The target is the bacterial 30S ribosomal protein S30.

Target sequence: MTVKFQYVNVDVSETLSSFTEEKLSKLFNRYEFLISAEVYFKQEGQDHEKGKICNIELSLPGPRIFATSNEHNYEVAVRETIADLERQIKKRKEVYKTH

Starting nanobody, numbered sequentially along its chain: QVQLQESGGGLVQPGGSLRLSCAASGFTFSKYSNSWVRQAPGEGREWVSTIMRDDGKAYYADSVKGRFTIARDNVKNTLYLLMDSLKSDDTAVYYCARLRNSKGGGTYWGQGTQVTVSS

All structures and binding outcomes here are computed predictions, and none comes from an assay.

What does S33T do in the nanobody's CDR1? The mutant is predicted to bind better. Serine only grazes target E32, while threonine, with its extra methyl group, grazes target F33 as well. Nearby, binder M52 loses its contact with target P61. The methyl may fill a little space at the interface, though such light contacts hardly explain the gain. This mutant becomes the template, the best design so far, on which new mutants are built until one outranks it.

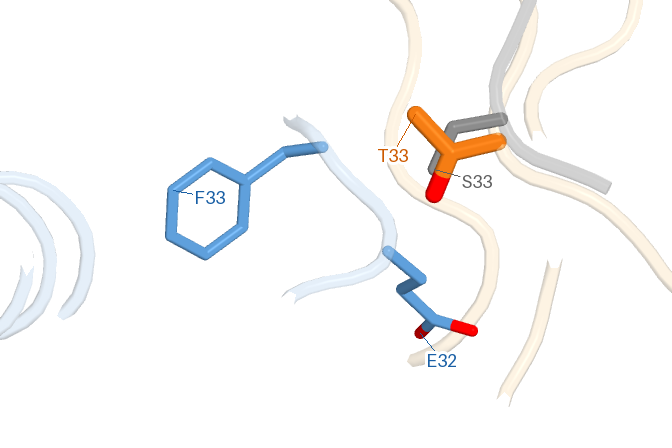
S33T beside target E32 and F33, with the old side chain in gray, the new one in orange and target residues in blue. In every panel, a dashed line is a polar contact in that particular model; the discussion ignores those that don't recur across predictions.

What happens when T33H is combined with M52Y and R53G in CDR2? The result is a large predicted loss. In the template, M52 rests against target F33 and Y96, and R53 forms a salt bridge with target E32. Glycine cannot keep that charge pair, and the two new rings may crowd the site, but the mutant has no reliable bound structure in which to check.

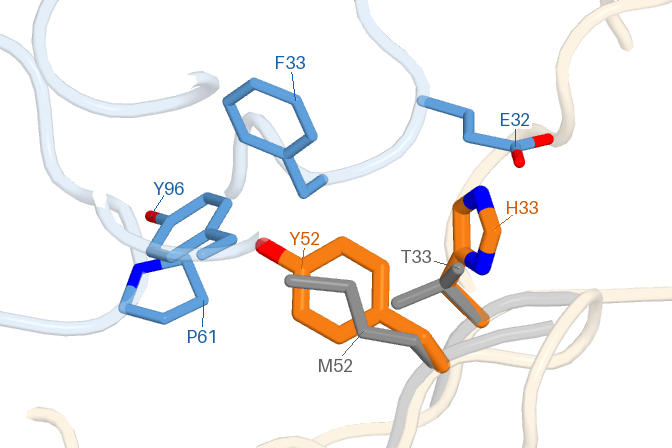
M52Y and T33H overlaid on the template's pose, with target E32, F33, P61 and Y96.

How about M52D together with R100K and G104R in CDR3? This mutant ranks far worse, and its position on the target is uncertain. Binder R100 had hydrogen-bonded to target S25 and N29 and leaned on F28, while G104 only skimmed N29. One plausible cost is M52D, which puts a negative charge where methionine lay against aromatic rings.

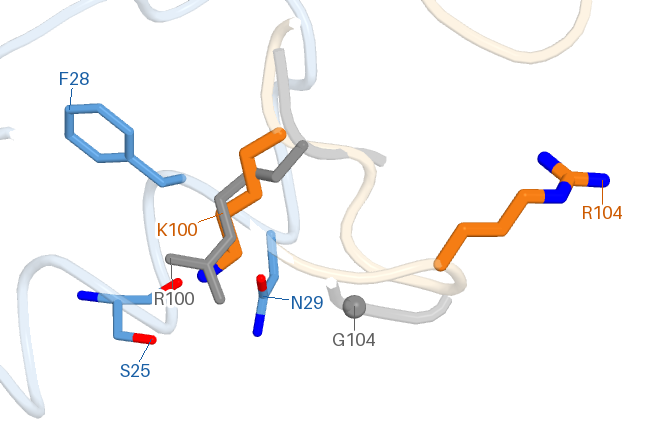
R100K and G104R overlaid on the template's pose, near target S25, F28 and N29.

What does T33M do on its own? It is predicted to destabilize the complex severely. The template's threonine makes only glancing contact with target E32 and F33, and no dependable placement emerges with methionine. Since there is little contact to lose, the likelier problem is that the longer side chain does not fit.

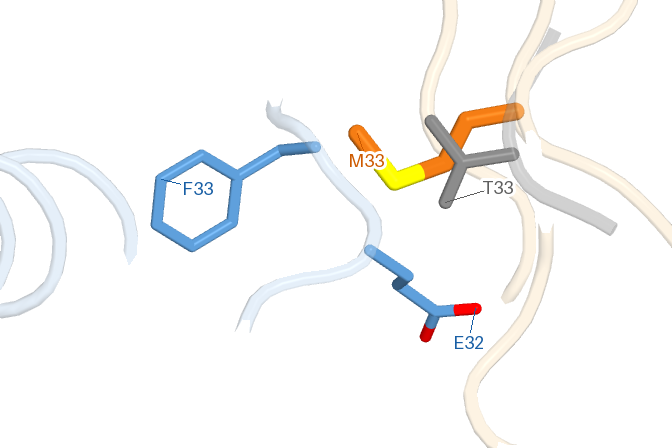
T33M next to target E32 and F33.

How does the nanobody fare with Y59W in CDR2 plus R100K and N101K in CDR3? It is expected to be a stronger binder. Binder Y59 lay against target Y96 and hydrogen-bonded to its backbone; tryptophan gives up that bond but spreads its larger ring across Y96 and H99. K100 keeps arginine's hydrogen bond to target N29 and its contact with F28, and now rests on S25 instead of bonding to it.

Where N101 only brushed target N29 and E32, K101 settles against E32, bringing a positive charge near an acidic side chain. Binder M52 also regains target P61. Broader aromatic contact and better charge matching may both help, but no single mutation can take the credit. All three join S33T in the template.

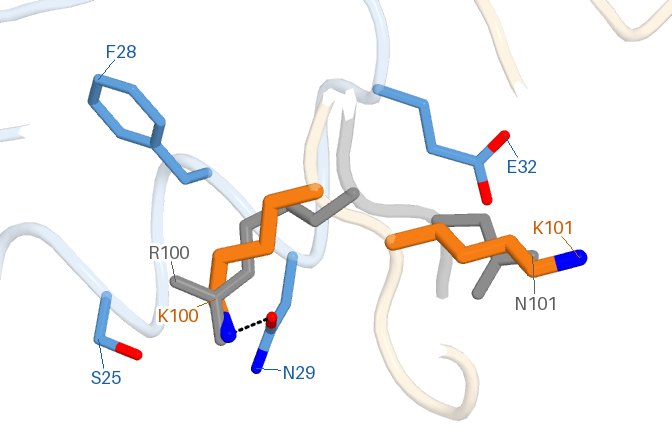
R100K and N101K with target S25, F28, N29 and E32.

What follows from W59F with the CDR3 mutations K100L and T107N? The mutant is predicted to bind far worse, with no trustworthy model of its complex. Phenylalanine offers less surface than tryptophan to target Y96 and H99, and leucine cannot make lysine's hydrogen bond to target N29. Binder T107 had only slight contact with target T2 and I35, so its part is harder to judge.

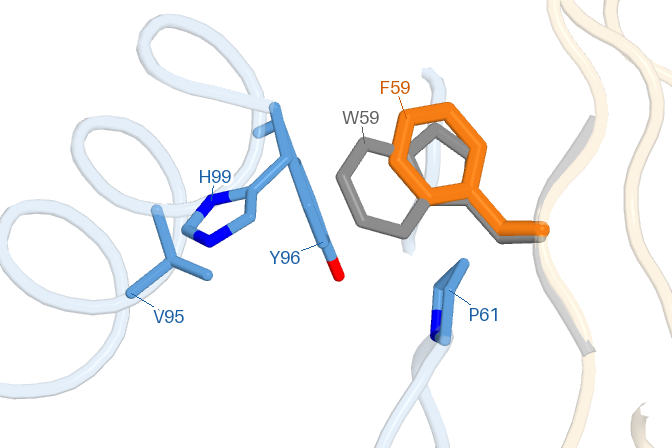
W59F overlaid on the template's pose, with target P61, V95, Y96 and H99.

And N34L in CDR1, combined with K100R and T107I? This ranks far worse, and the nanobody docks differently. Binder I107 now presses on target F33, I35 and P61, while R100 merely grazes E32, in place of lysine's hold on S25, F28 and N29. Binder position 34 has no lasting contact before or after. The new hydrophobic contacts may favor a different, poorer arrangement.

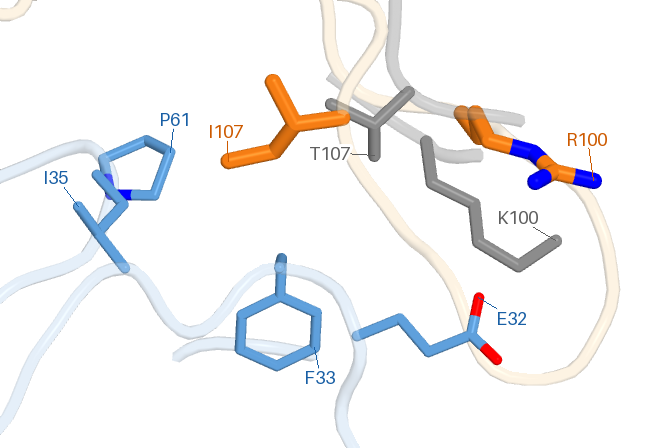
T107I and K100R with target E32, F33, I35 and P61, the template overlaid on the mutant's pose.

What is the effect of S35G in CDR1 with S102R and T107S in CDR3? Together they are predicted to destabilize the complex greatly. All three original residues touch the target only lightly: S35 at target I35, S102 at N29 and E32, and T107 at T2 and I35. The mutant cannot be placed reliably, and these faint contacts do not explain the loss.

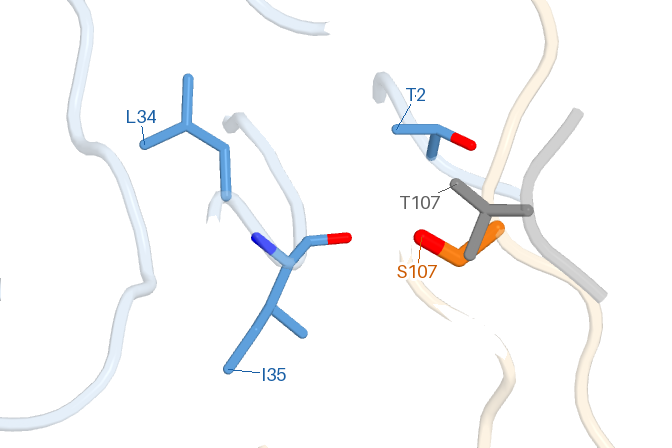
T107S overlaid on the template's pose, near target T2, L34 and I35.

How does the single CDR2 mutation T50S turn out? It brings a large predicted loss. Binder T50 sits against target P61, and serine keeps its hydroxyl but lacks its methyl group. The mutant's binding geometry is unresolved, but the result suggests that this small nonpolar contact with the proline ring matters.

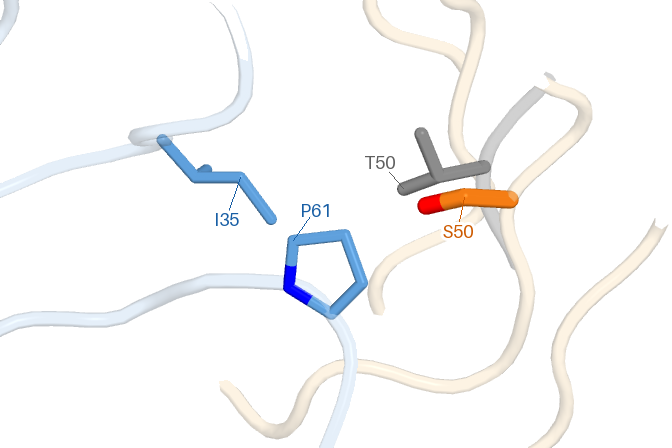
T50S beside target I35 and P61.

What if K57S in CDR2 accompanies two reversions, K100R and K101N? The mutant is expected to be a much weaker binder. Binder K57 had hydrogen-bonded to the backbone of target H99, and the shorter serine finds no steady partner. R100 still bonds to target N29 and meets F28 but lacks the S25 contact, and N101 scarcely reaches E32. Loosening both loops at once probably accounts for the drop.

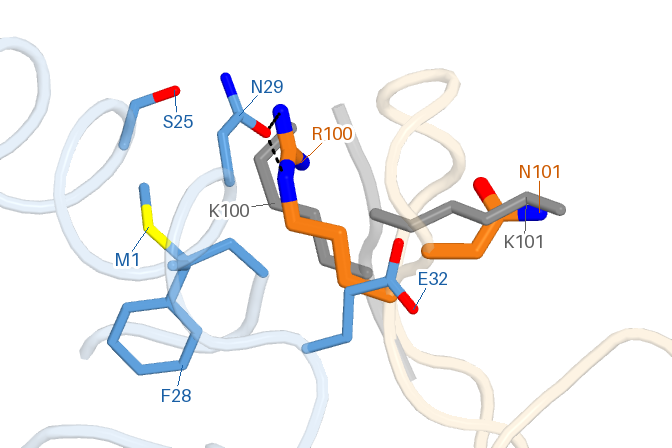
K100R and K101N with target S25, F28, N29 and E32.

Where do S35M, M52G and K57H leave the design? It ranks far worse, without a credible bound structure. Glycine removes the side chain that spans target F33, P61 and Y96, and histidine may not reach the target H99 backbone as lysine does. Methionine also adds bulk where binder S35 just touched target I35. Any of these could be responsible.

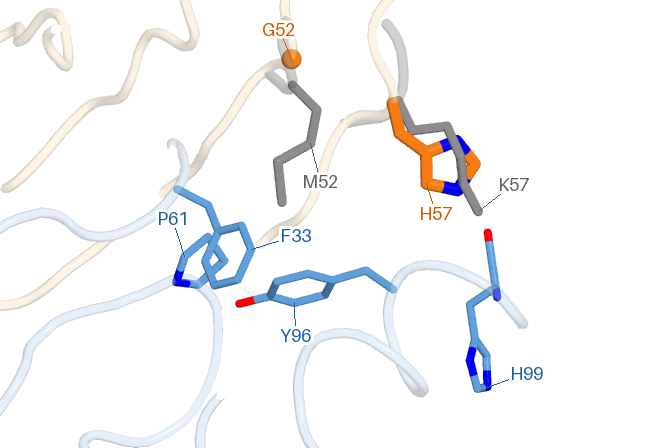
M52G and K57H overlaid on the template's pose, with target F33, P61, Y96 and H99.

What about W59N alone? The nanobody is predicted to bind much worse. Its tryptophan lay across target Y96 and H99, a surface that a small polar amide is unlikely to cover. The new contacts are uncertain, but this isolated change supports the value of a large ring at binder position 59.

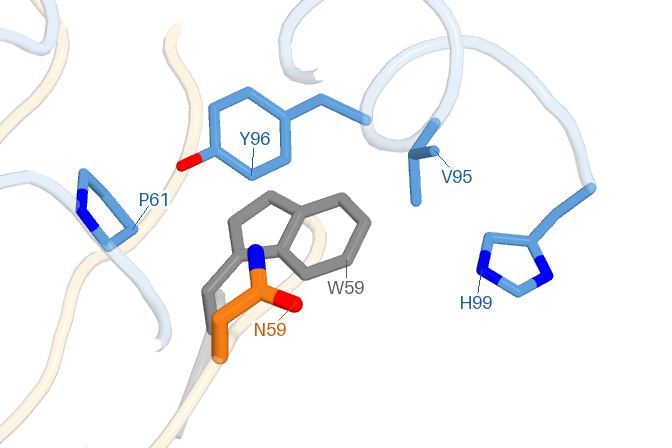
W59N among target P61, V95, Y96 and H99.

What comes of M52L alongside the reversions T33S and W59Y? The outcome is a large predicted loss, with no well-defined complex. The reversions undo parts of both earlier gains, near target E32 and F33 and at Y96 and H99. Leucine is hydrophobic, but its branched shape may fit target F33, P61 and Y96 less well than flexible methionine. These effects cannot be separated here.

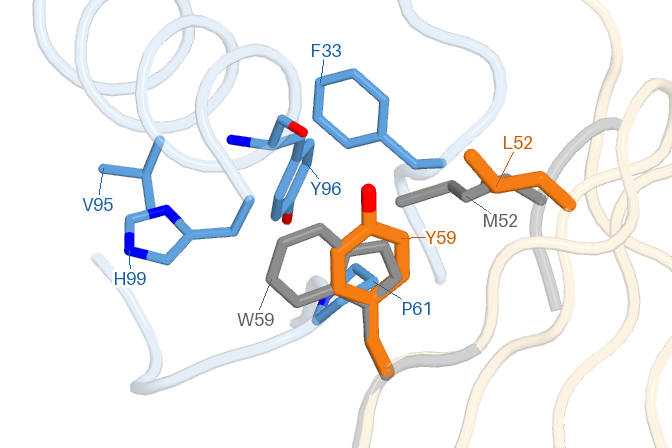
W59Y and M52L overlaid on the template's pose, with target F33, P61, V95, Y96 and H99.

How does M52Y behave by itself? It is predicted to destabilize the complex sharply. Binder M52 nestles among the rings of target F33, P61 and Y96, and a rigid, bulky tyrosine probably cannot adapt to the same space. That remains an inference, as the mutant yields no convincing docked structure.

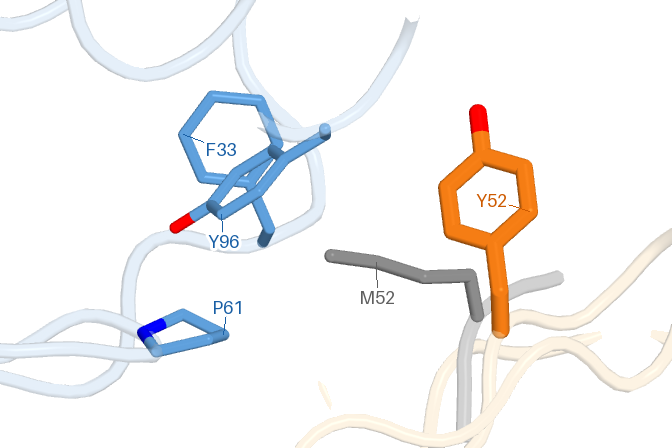
M52Y overlaid on the template's pose, with target F33, P61 and Y96.

What does T50N change? The mutant is expected to be a far weaker binder, and its placement is unclear. Asparagine puts a polar amide where threonine met target P61. With serine also faring badly, threonine's compact, partly nonpolar shape seems to be what suits this spot.

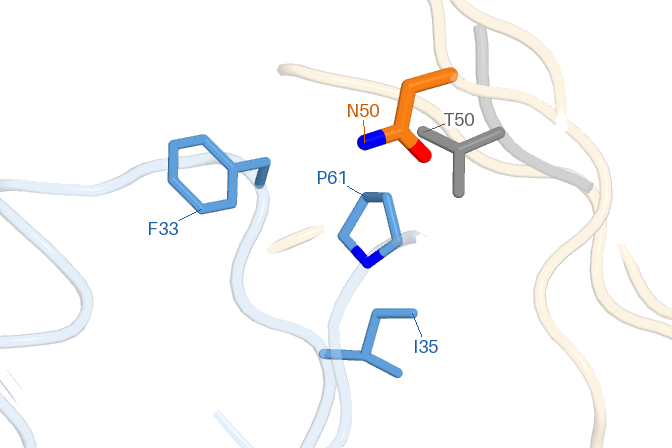
T50N near target F33, I35 and P61.

And T107I without other mutations? It ranks far worse. Threonine's light touch on target T2 and I35 gives way to isoleucine lying against target F33, and the nanobody adopts a different pose. This mutation is therefore enough to rearrange the modelled complex, perhaps because the greasier side chain is drawn toward the target's hydrophobic patch.

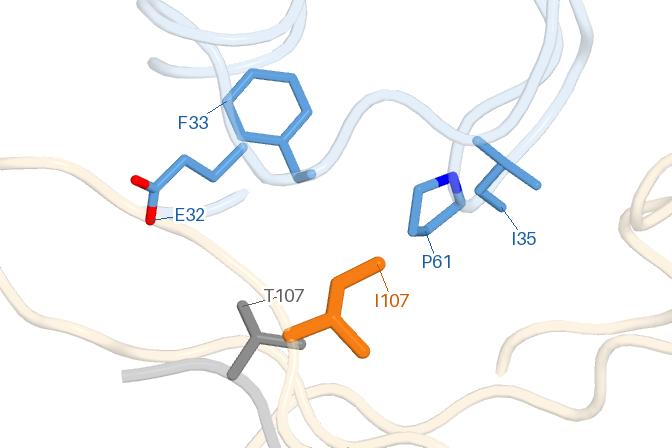
T107I with target E32, F33, I35 and P61, the template overlaid on the mutant's pose.

How do S35I and M52Y combine with L99A in CDR3? The mutant is predicted to bind much worse and has no reliable docking position. Binder L99 had covered target F33 and I35, and alanine removes most of that side chain, while S35I adds bulk near target I35. M52Y is already costly alone, so the effect of the other two is unknown, beyond their failure to rescue it.

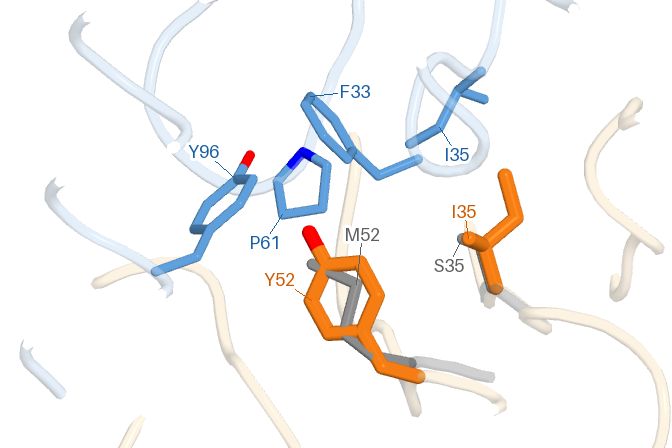
M52Y and S35I overlaid on the template's pose, with target F33, P61, Y96 and I35.

What happens with T33F? It gives a large predicted loss. The new ring meets target Y96 instead of skimming E32 and F33, and the nanobody shifts. In its framework, V37 gains contact with target I35, W47 gains a backbone hydrogen bond to target S59, and R45 moves its backbone bond from target R64 to S36. Binder M52, however, loses target F33 and P61, and the added contacts apparently do not make up for the disturbed fit.

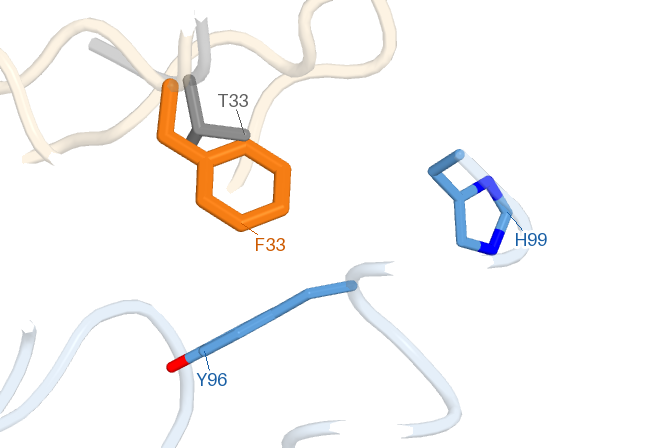
T33F with target Y96 and H99, the template overlaid on the mutant's pose.

What about T33H with K100T and S102E? These are predicted to destabilize the complex considerably. Binder H33 lies on target Y96 and hydrogen-bonds to its backbone, while T100 and E102 make no lasting contact, giving up the hold on target S25, F28 and N29. The pose shifts: binder V37 meets target I35, binder E43 forms a salt bridge with target K4, R45 again trades R64 for S36, and M52 leaves F33 and P61. The resemblance to T33F suggests that a ring at binder position 33 pushes the nanobody out of place.

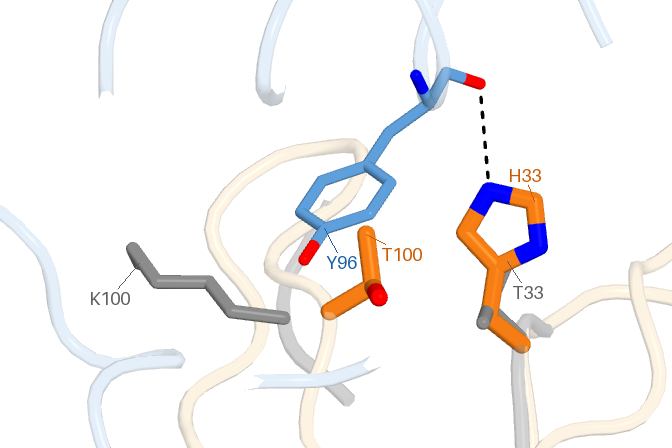
K100T and T33H with target Y96, the template overlaid on the mutant's pose.

The best design overall carries S33T, Y59W, R100K and N101K. It is predicted to bind far better than the starting nanobody, and its interface is modelled with confidence.

Final sequence: QVQLQESGGGLVQPGGSLRLSCAASGFTFSKYTNSWVRQAPGEGREWVSTIMRDDGKAWYADSVKGRFTIARDNVKNTLYLLMDSLKSDDTAVYYCARLKKSKGGGTYWGQGTQVTVSS

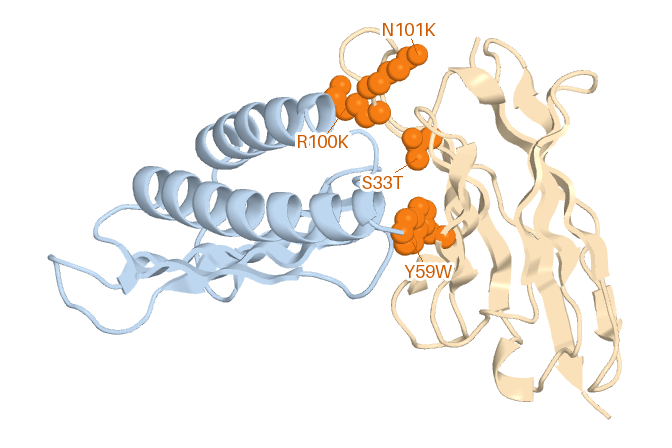
The final complex, with the target in pale blue, the binder in pale orange and the side chains that differ from the start as orange spheres.

The predictions favor a binder that closely covers the target's hydrophobic patch of F33, I35, P61 and Y96. Framework W47 and W109 join L99 around target I35, T50 meets the proline, and flexible M52 spans F33, P61 and Y96. Single mutations support threonine over serine or asparagine at binder position 50, methionine over tyrosine at 52, and tryptophan over asparagine at 59, facing target Y96 and H99.

Around that patch, they favor long, positively charged side chains: R53 and K101 at target E32, K100 along the helix bearing S25, F28 and N29, and K57 at the backbone of H99. These positions change only in combinations, so their individual worth is less certain. Binder R45 adds a backbone hydrogen bond to target R64.

Threonine is the preferred residue among those tried at binder positions 33 and 107. The changes to avoid are long or aromatic side chains at 33 and isoleucine at 107. Where such mutations create new contacts, they also move the nanobody, and it is predicted to bind far worse.